Scientist: The target is the sigma factor-binding protein Crl from Thaumasiovibrio, and the binder is a 72-residue minibinder.
Target sequence: MKSPTHGRLLIKLAAIGPYLREKKSTKGHYFFDSLITCVNAKKSPESREFWGWWMVLELDNDAPLLIYGIGRYDADGQWINEIPPENALAEVHQNLEHFQVLLAKAMKEHFDMSLPEAFEARSDQQPAFLADQA
Starting binder, the first working design: HELSEEEADDEAYEELRRKRYERFEKLFRELAEILAGDPEKQEKLEKLARRFYRGQLNLFEAEFLMYALANQ

The two are predicted to dock like this:
């Protein structure tokens, strides 16, 4: 009852908004991302790419860890580490910071967990998640 | 014979997931019907659906792109 189950975490994390990627999440490792700004709105919708962010919440340590990256998803859903242009970068950062506030509130409210204020930025490829990377 | 806490939480999450897939499939069917006379757009709609089922698009993203395709 006091320690959250994987299913309970998934329910509460999914309730924050459409950020949680269940197929990339496992017990103790919760993956989020968001598509924020279209790279080229003149492309047909099925070919559009988006500037965005990803974030992992790791709970298997003595303290929670947050790791994130900023870049784009291509039309085939592949993550590309590419720095967005200045205006898109600002929009992506603002959205990521908003999500961080929502996540921290949910974790404290539902699980009595305090998240770190400092996030670890990664400009590399997204972390691999064995079962769900195919 | 009652579910454990873990089993109940797992079932609750699966029900939420089922409802999201049901909402997606309803929209996909409606748009496929609207686009029935346009084979090129049908193929593009199916590409977007495959990305949703592969977990590359969430429900909001998939709906947004499918509506944009239908309104093109």
């Amino acid at each position: 009852m006091k320690s959250p189950t994987h299913g309970r975490l998934l329910i509460k994390l999914a309730a924050i908004g459409p950020y949680l990627r269940e197929k990339k999440s496992t017990k103790g490792h919760y993956f989020f991302d968001s598509l924020i700004t279209c790279v080229n709105a003149k492309k047909s919708p099925e070919s559009r790419e988006f500037w965005g962010w990803w974030m992992v919440l790791e709970l298997d340590n003595d303290a929670p860890l947050l790791i994130y990256g900023i870049g784009r998803y291509d039309a085939d859903g592949q993550w590309i580490n590419e720095i967005p242009p200045e205006n898109a970068l600002a929009e992506v950062h603002q959205n990521l910071e908003h999500f961080q506030v929502l996540l921290a509130k949910a974790m404290k409210e539902h699980f009595d967990m305090s998240l770190p204020e400092a996030f670890e930025a990664r400009s590399d490829q997204q972390p691999a998640f064995l079962a769900d990377q195919a | 014979h009652e579910l454990s806490e873990e089993e109940a939480d797992d079932e609750a999450y699966e029900e939420l997931r089922r409802k999201r897939y049901e909402r997606f499939e309803k929209l996909f069917r409606e748009l496929a019907e609207i686009l029935a006379g346009d084979p090129e757009k049908q193929e593009k709609l199916e590409k977007l659906a495959r990305r949703f089922y592969r977990g590359q698009l969430n429900l909001f993203e998939a709906e947004f792109l499918m509506y944009a395709l239908a309104n093109q």
Structures and binding outcomes alike are computed here, not measured, so every effect we discuss is a prediction. The first variant is L48M/L57M/N58H, with one edit in helix 2 and two in the loop before helix 3. Is its effect on affinity positive, negative or null?

Colleague: Negative, and by a large margin in the predictions. The starting design stays as the working design. There, Leu48 packs against the target's Glu46, Leu57 grazes Arg21 and Leu35, and the side chain of Asn58 hydrogen-bonds to the backbone of Pro18 while packing on Pro18 and Arg21. With the edits, the model no longer settles on one way of docking, so there are no new contacts to read. Histidine is bulkier than asparagine and may not fit the same spot, but three edits came together and none can be singled out.

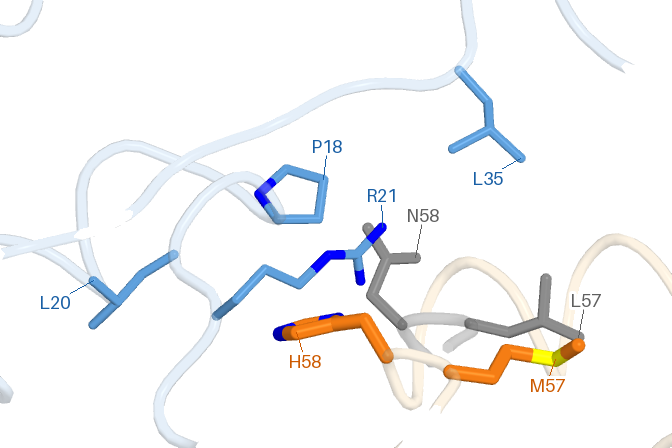
Close-up of N58H and L57M, old side chains gray, new ones orange and target residues Pro18, Leu20, Arg21 and Leu35 blue, with the variant laid onto the earlier design's pose. Each close-up shows one of several predicted models, with close polar atoms joined by dashes; some don't hold up in repeat predictions, and the text doesn't count them.

Scientist: Next is L48Y/F60L, in helix 2 and at the start of helix 3. Is the binder improved by it?

Colleague: It appears not; predicted binding worsens greatly, and the working design is unchanged. Leu48 is the residue that packs on Glu46, and Phe60 only brushes Pro18. The variant has no reliable modelled placement on the target. Tyrosine is larger than leucine and carries a polar hydroxyl, so it may crowd the place beside Glu46. Phe60 had little contact to lose, though its edit can't be cleared of blame.

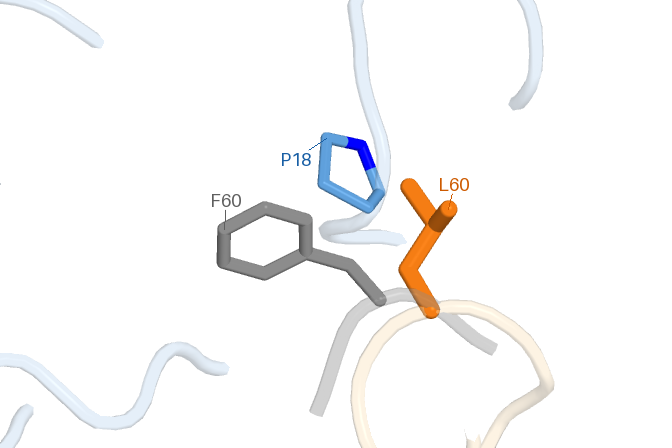
Close-up of F60L beside the target's Pro18, with the variant laid onto the earlier design's pose.

Scientist: Then Y21E/M66A, one edit in helix 1 and one in helix 3. Does the binder attach to the target better than before?

Colleague: No, it is expected to attach far less well, so the working design stands. The contacts explain little of this. Tyr21 lightly touches Glu22 and Lys23 of the target, and Met66 has no steady contact with the target at all. The variant's docking is too uncertain to interpret. One possible factor is that Glu21 puts a negative charge near the target's own Glu22, although Lys23 close by should welcome it.

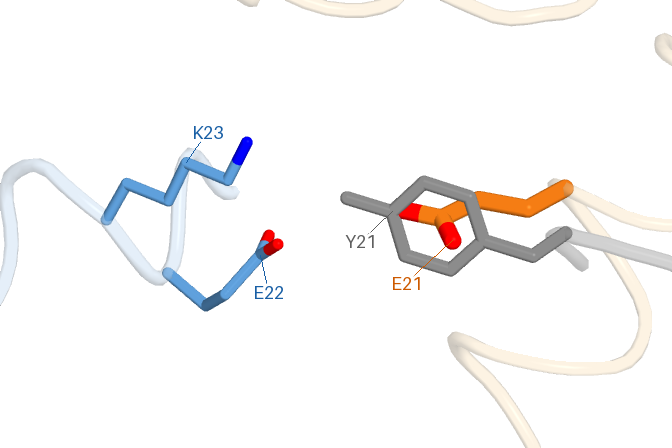
Close-up of Y21E with the target's Glu22 and Lys23.

Scientist: Were the binder to carry N58R/L65F, in the loop and in helix 3, how would it fare against the working design?

Colleague: Likely much worse, by the predictions, and it is not carried forward. Asn58 has the side-chain hydrogen bond to the backbone of Pro18, and Leu65 packs on the target's Pro45 and Phe50. Neither contact can be traced in the variant, because its pose is not dependable. Arginine is much longer than asparagine and brings a positive charge close to the target's Arg21, which probably doesn't help. Phe65 is still nonpolar but bulkier, and its share of the loss is unknown.

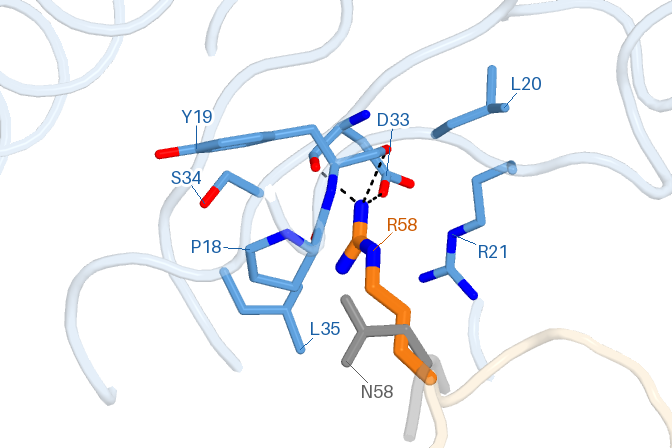
Close-up of N58R with the target's Pro18, Tyr19, Leu20, Arg21, Asp33, Ser34 and Leu35.

Scientist: A68S/L69Q changes two neighbours near the end of helix 3. Would it be expected to raise or lower binding?

Colleague: Lower it, most likely, and by a lot. The working design remains as it was. Ala68 and Leu69 both pack on the target's Pro45, and the model finds no trustworthy position for the binder once they are replaced. Both edits make the surface more polar where it meets a nonpolar proline, which is a plausible reason for the loss. The pair was changed together, so the predictions don't say which matters more.

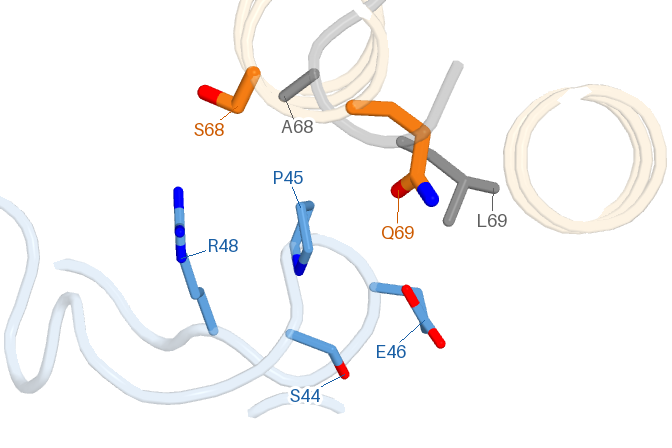
Close-up of L69Q and A68S with the target's Ser44, Pro45, Glu46 and Arg48.

Scientist: Now D9S/D10F/K44F, two edits in helix 1 and one in helix 2. Is that a favourable change for binding the target?

Colleague: No, it is predicted to be strongly unfavourable, and the working design keeps its place. Asp9 hydrogen-bonds to Thr5 and packs on Gly7 and Arg8, Asp10 just touches Gly7, and Lys44 forms a salt bridge with Glu46. The variant gives no clear docked arrangement. Phenylalanine has no charge with which to answer Glu46, and serine has none to offer Arg8, so lost charge pairing may contribute. The three edits are not separated, so this says nothing firm about a nonpolar residue at position 10.

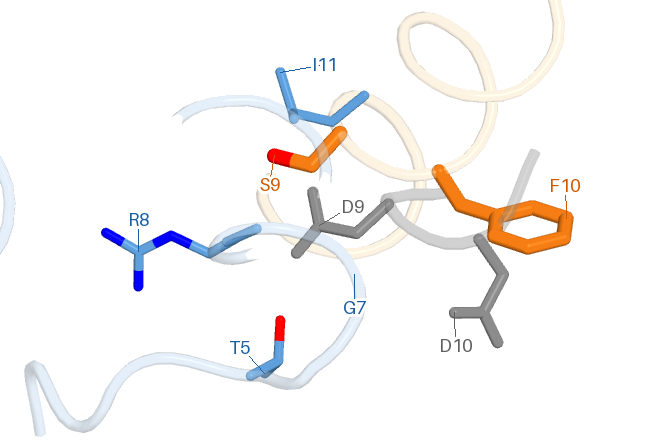
Close-up of D9S and D10F with the target's Thr5, Gly7, Arg8 and Ile11.

Scientist: D10M/E61D returns to position 10 and adds an edit in helix 3. Is the effect on affinity positive, negative or null?

Colleague: Positive, and large in the predictions, so this variant becomes the working design. Asp10 made only slight contact with Gly7, whereas Met10 packs on His6, Gly7 and Leu10 of the target. At position 61 the change looks like a loss: Glu61 had a salt bridge with Arg21 and packed on Leu35, while the shorter Asp61 only skims Leu35. The likely reason for the gain is the new nonpolar packing by Met10, though no variant tests either edit alone.

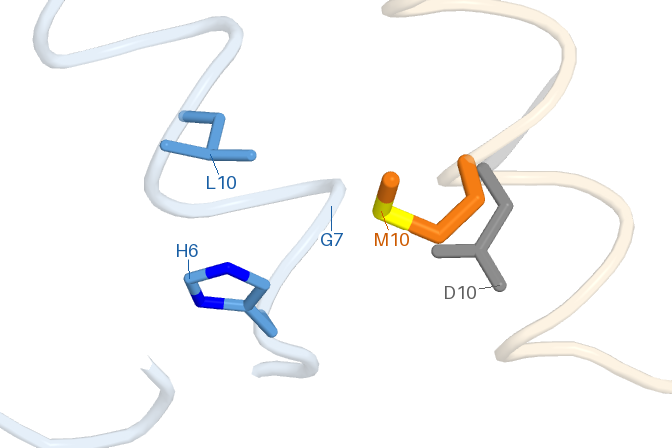
Close-up of D10M with the target's His6, Gly7 and Leu10.

Scientist: On that new working design, take R20S/Y21N, both in helix 1. Is the binder improved?

Colleague: It appears not; predicted binding hardly changes, and the working design is kept. Arg20 had a salt bridge with the target's Glu22, and Tyr21 had a loose contact with Glu22 and Lys23. Ser20 and Asn21 have no steady contact with the target. Losing a charge pair at so little cost suggests that this one adds little to the predicted binding, at least when both residues change together.

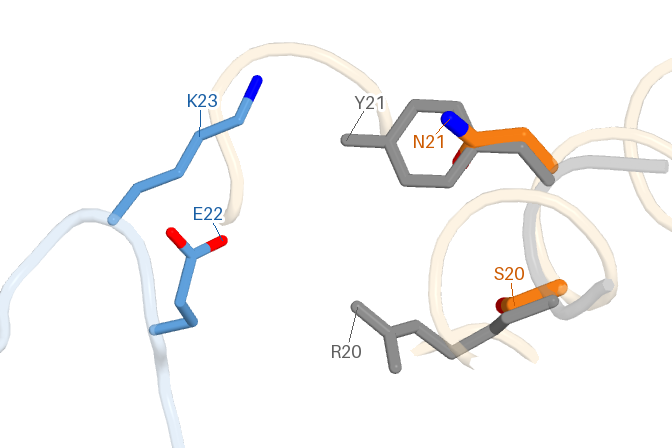
Close-up of R20S and Y21N with the target's Glu22 and Lys23.

Scientist: F60P/A68D is next, with both edits in helix 3. Does the binder attach better than before?

Colleague: Yes, it is predicted to attach better, and it replaces the working design. Phe60 packed on the target's Pro18, and Pro60 still does. Ala68 packed on Pro45; Asp68 keeps that contact and adds a salt bridge with Arg48. The added pairing of opposite charges is the likeliest source of the gain, but the two edits arrived together, so proline may have a part in it.

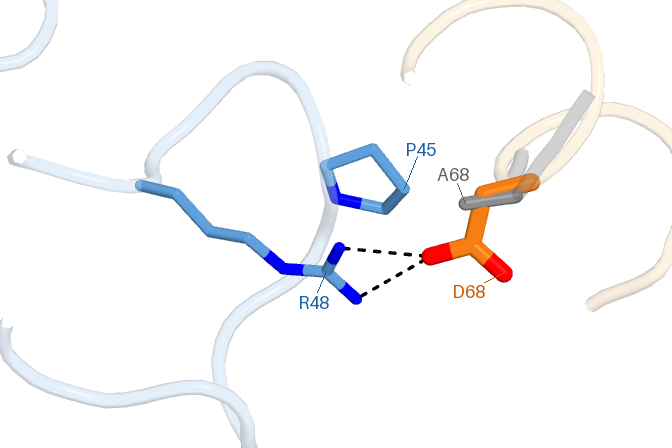
Close-up of A68D with the target's Pro45 and Arg48.

Scientist: Were the binder to carry D9E/R54G/L65N, one edit in each helix, how would it compare with the working design?

Colleague: Likely far worse, according to the predictions, and it is dropped. In the working design Asp9 hydrogen-bonds to Thr5, packs on Thr5, Gly7 and Arg8, and has a salt bridge with Arg8. Arg54 scarcely meets Lys23, and Leu65 packs on Pro45 and Phe50. None of this can be followed in the variant, whose pose is unresolved. Polar Asn65 is a poor match for a nonpolar patch, which may be part of the reason. Glu9 keeps the negative charge but is longer, and its effect is not isolated.

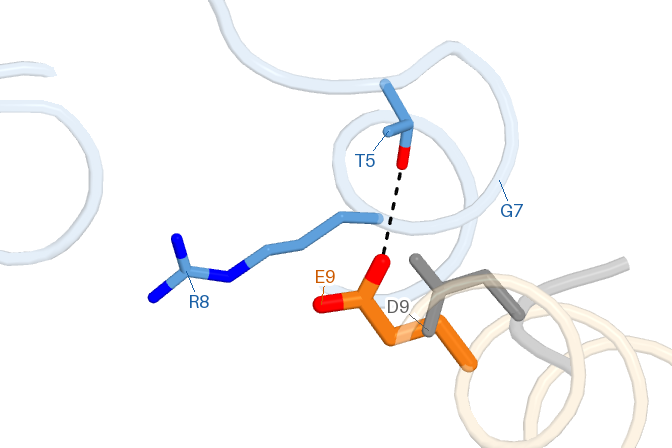
Close-up of D9E with the target's Thr5, Gly7 and Arg8.

Scientist: And E6K/N58L, in helix 1 and the loop: would it raise or lower binding?

Colleague: Lower it, most likely, with a large predicted drop. The working design is not replaced. Glu6 packs on Thr5 and forms a salt bridge with the target's Lys27, and Asn58 again holds the backbone of Pro18 through its side chain. The model can't place the variant with any certainty. Lys6 would set positive against positive at Lys27, and Leu58 has no polar group for the hydrogen bond. Either could be harmful, and the result doesn't divide the blame.

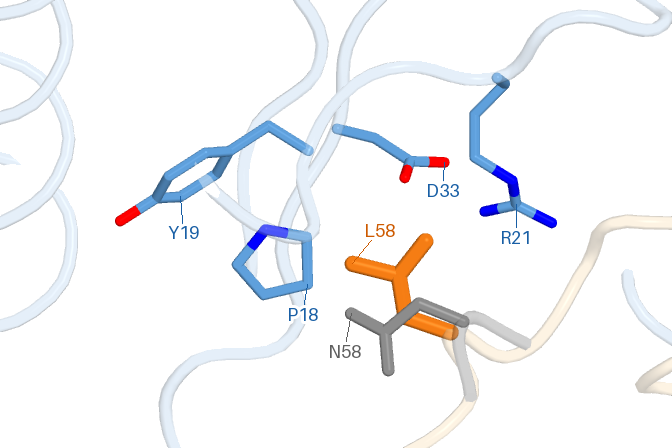
Close-up of N58L with the target's Pro18, Tyr19, Arg21 and Asp33.

Scientist: Y13F/R51M/Q56K touches helix 1, helix 2 and the loop. Is it favourable for binding the target?

Colleague: Yes, it is predicted to be favourable, and it becomes the working design. Phe13 loses tyrosine's hydrogen bond to Glu22 but still packs on Leu10, Ile11 and Glu22. Met51 gives up arginine's hydrogen bond to the backbone of Ala75, yet packs on Ala75 and Asp76. Lys56 keeps the side-chain hydrogen bond to the backbone of Asp76 and the packing on Gly77, and its own backbone now bonds to Tyr73. Nearby, Lys47 gains hydrogen bonds to the backbone of Glu46 and Ala75, while Lys44 loses its salt bridge with Glu46. The new hydrogen bonds probably outweigh the lost ones, but the three edits can't be ranked.

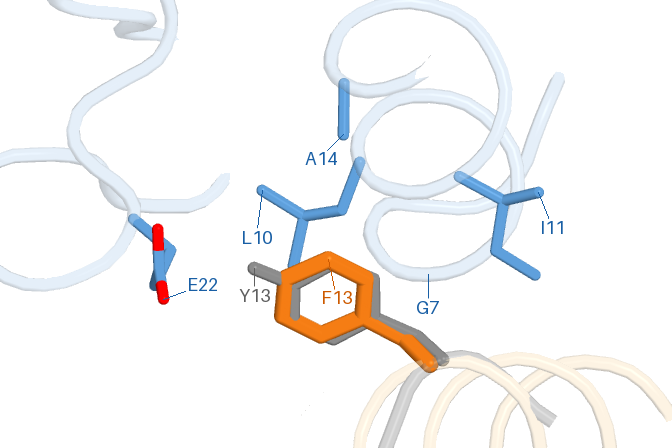
Close-up of Y13F with the target's Gly7, Leu10, Ile11, Ala14 and Glu22.

Scientist: From there, E5I/K44R edits helix 1 and helix 2. Is its effect positive, negative or null?

Colleague: Negative, by a plain margin in the predictions, so the working design stays. Glu5 packed on Thr5 and had a salt bridge with the target's Arg8; Ile5 has only faint contact with Lys2 and Thr5. Glu6 also loses its salt bridge with Lys27. Arg44 keeps the hydrogen bond to Ser44 and the packing on Glu46, and gains a salt bridge with Glu46. The lost negative charge at position 5 is the likelier cause, since Arg44's contacts look no poorer than before.

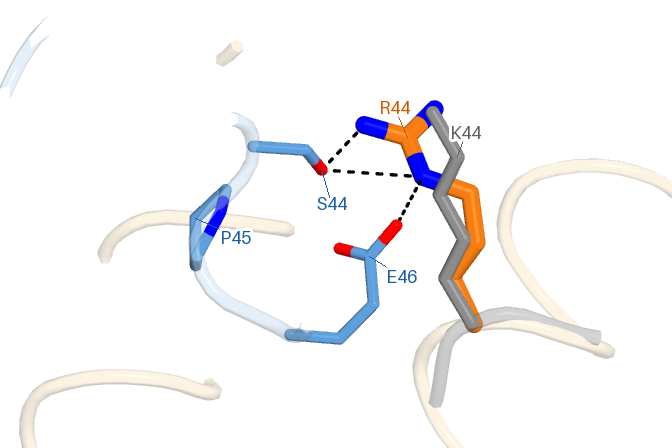
Close-up of K44R with the target's Ser44, Pro45 and Glu46.

Scientist: L48I/K56Q puts glutamine back at position 56 and edits helix 2. Is the binder improved?

Colleague: It appears not; predicted binding is far worse, and the working design is kept. Leu48 packed on Glu46, but Ile48 has no lasting contact with the target. Lys56 loses both hydrogen bonds and its packing on Gly77, and Gln56 merely grazes Arg21. Lys47 also loses its bond to the backbone of Ala75. Glutamine did reach Asp76 and Gly77 in the starting design, so the residue type alone doesn't explain the loss. The contacts leave the cause open.

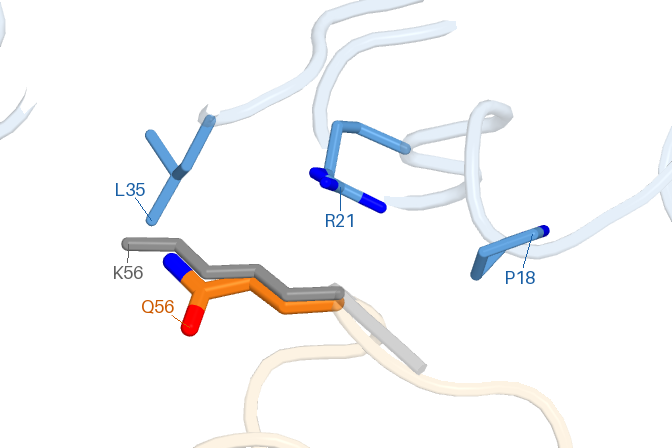
Close-up of K56Q with the target's Pro18, Arg21 and Leu35, the old binder laid onto the new pose.

Scientist: With R17A/L69W, in helix 1 and helix 3, does the binder attach better than before?

Colleague: No, it is expected to attach much less well, and the working design holds. Arg17 by now has only a marginal contact with Glu22, while Leu69 packs on Pro45. The variant's modelled pose is too poorly defined to compare. Tryptophan is nonpolar enough for a proline but far bulkier than leucine, so size may be the trouble. The loss of Arg17 can't be excluded.

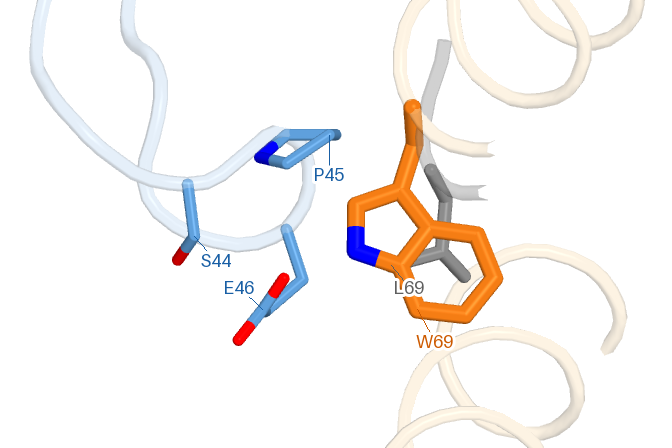
Close-up of L69W with the target's Ser44, Pro45 and Glu46.

Scientist: Were the binder to carry F13M/L69E, again in helix 1 and helix 3, how would it fare?

Colleague: Likely far worse than the working design, which is therefore retained. Phe13 packs on the target's Leu10, Ile11 and Glu22, and Leu69 on Pro45. No consistent docking emerges for the variant. A charged Glu69 is a poor partner for nonpolar Pro45, which may account for some of the loss. Met13 is nonpolar too but lacks an aromatic ring, and its effect is not shown separately.

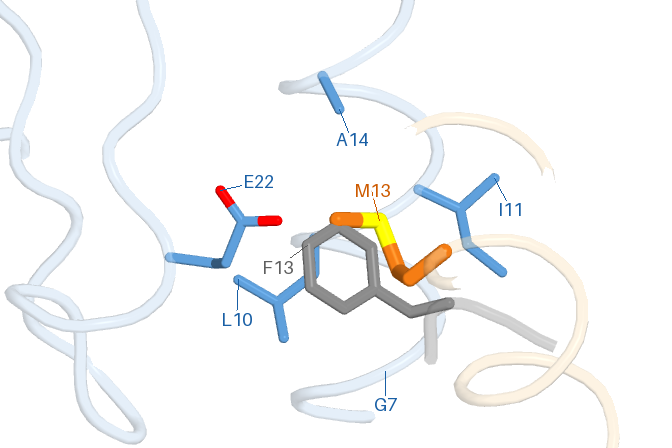
Close-up of F13M with the target's Gly7, Leu10, Ile11, Ala14 and Glu22.

Scientist: Which design is the best overall, then?

Colleague: The one that came from Y13F/R51M/Q56K, which also carries D10M/E61D and F60P/A68D. It is predicted to bind far better than the starting design.
Best design: HELSEEEADMEAFEELRRKRYERFEKLFRELAEILAGDPEKQEKLEKLARMFYRGKLNLPDAEFLMYDLANQ

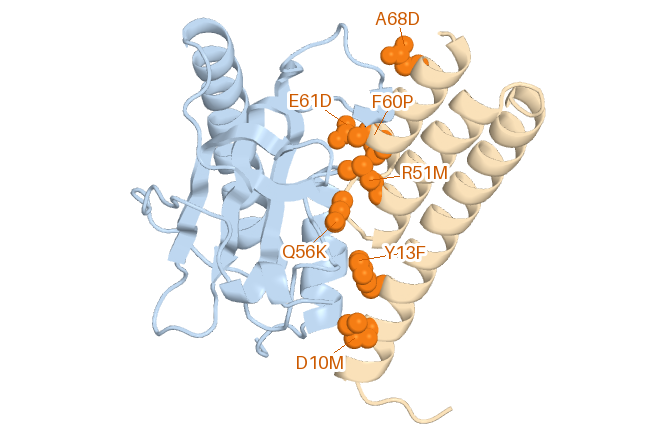
The whole final complex, target pale blue and binder pale orange, with the side chains that differ from the start as orange spheres.

Scientist: What does this target want from a binder?

Colleague: Along helix 1, the predictions favor negative charge facing the target's basic residues: Glu5 and Asp9 pair with Arg8, and Glu6 with Lys27. Every variant that changed one of them did worse, always with other edits alongside. Between them, the target offers a nonpolar strip. Met10 covers His6, Gly7 and Leu10, and aromatic Phe13 covers Leu10 and Ile11. The pairing of Arg20 with Glu22 looks dispensable.

In helix 2, Leu48 is best left alone, as methionine, tyrosine and isoleucine all came with large losses, though never as single edits. Lys44 and Lys47 suit the acidic Glu46, and Lys56 in the loop can hold the backbone of Asp76. Asn58 seems valuable for its small polar side chain, which reaches the backbone of Pro18; histidine, arginine and leucine each appeared in much weaker variants.

In helix 3, Leu65 and Leu69 suit the nonpolar surface around Pro45 and Phe50. Polar or bulkier replacements there went with large losses, again in company. Asp68 beside them is different, because it can pair with Arg48 while still touching Pro45.

So the predictions favor acidic residues toward Arg8, Lys27 and Arg48, basic ones toward Glu46, and medium-sized nonpolar ones against Pro45. What they advise against is reversing those charges, putting polar groups at 65 or 69, or enlarging 58.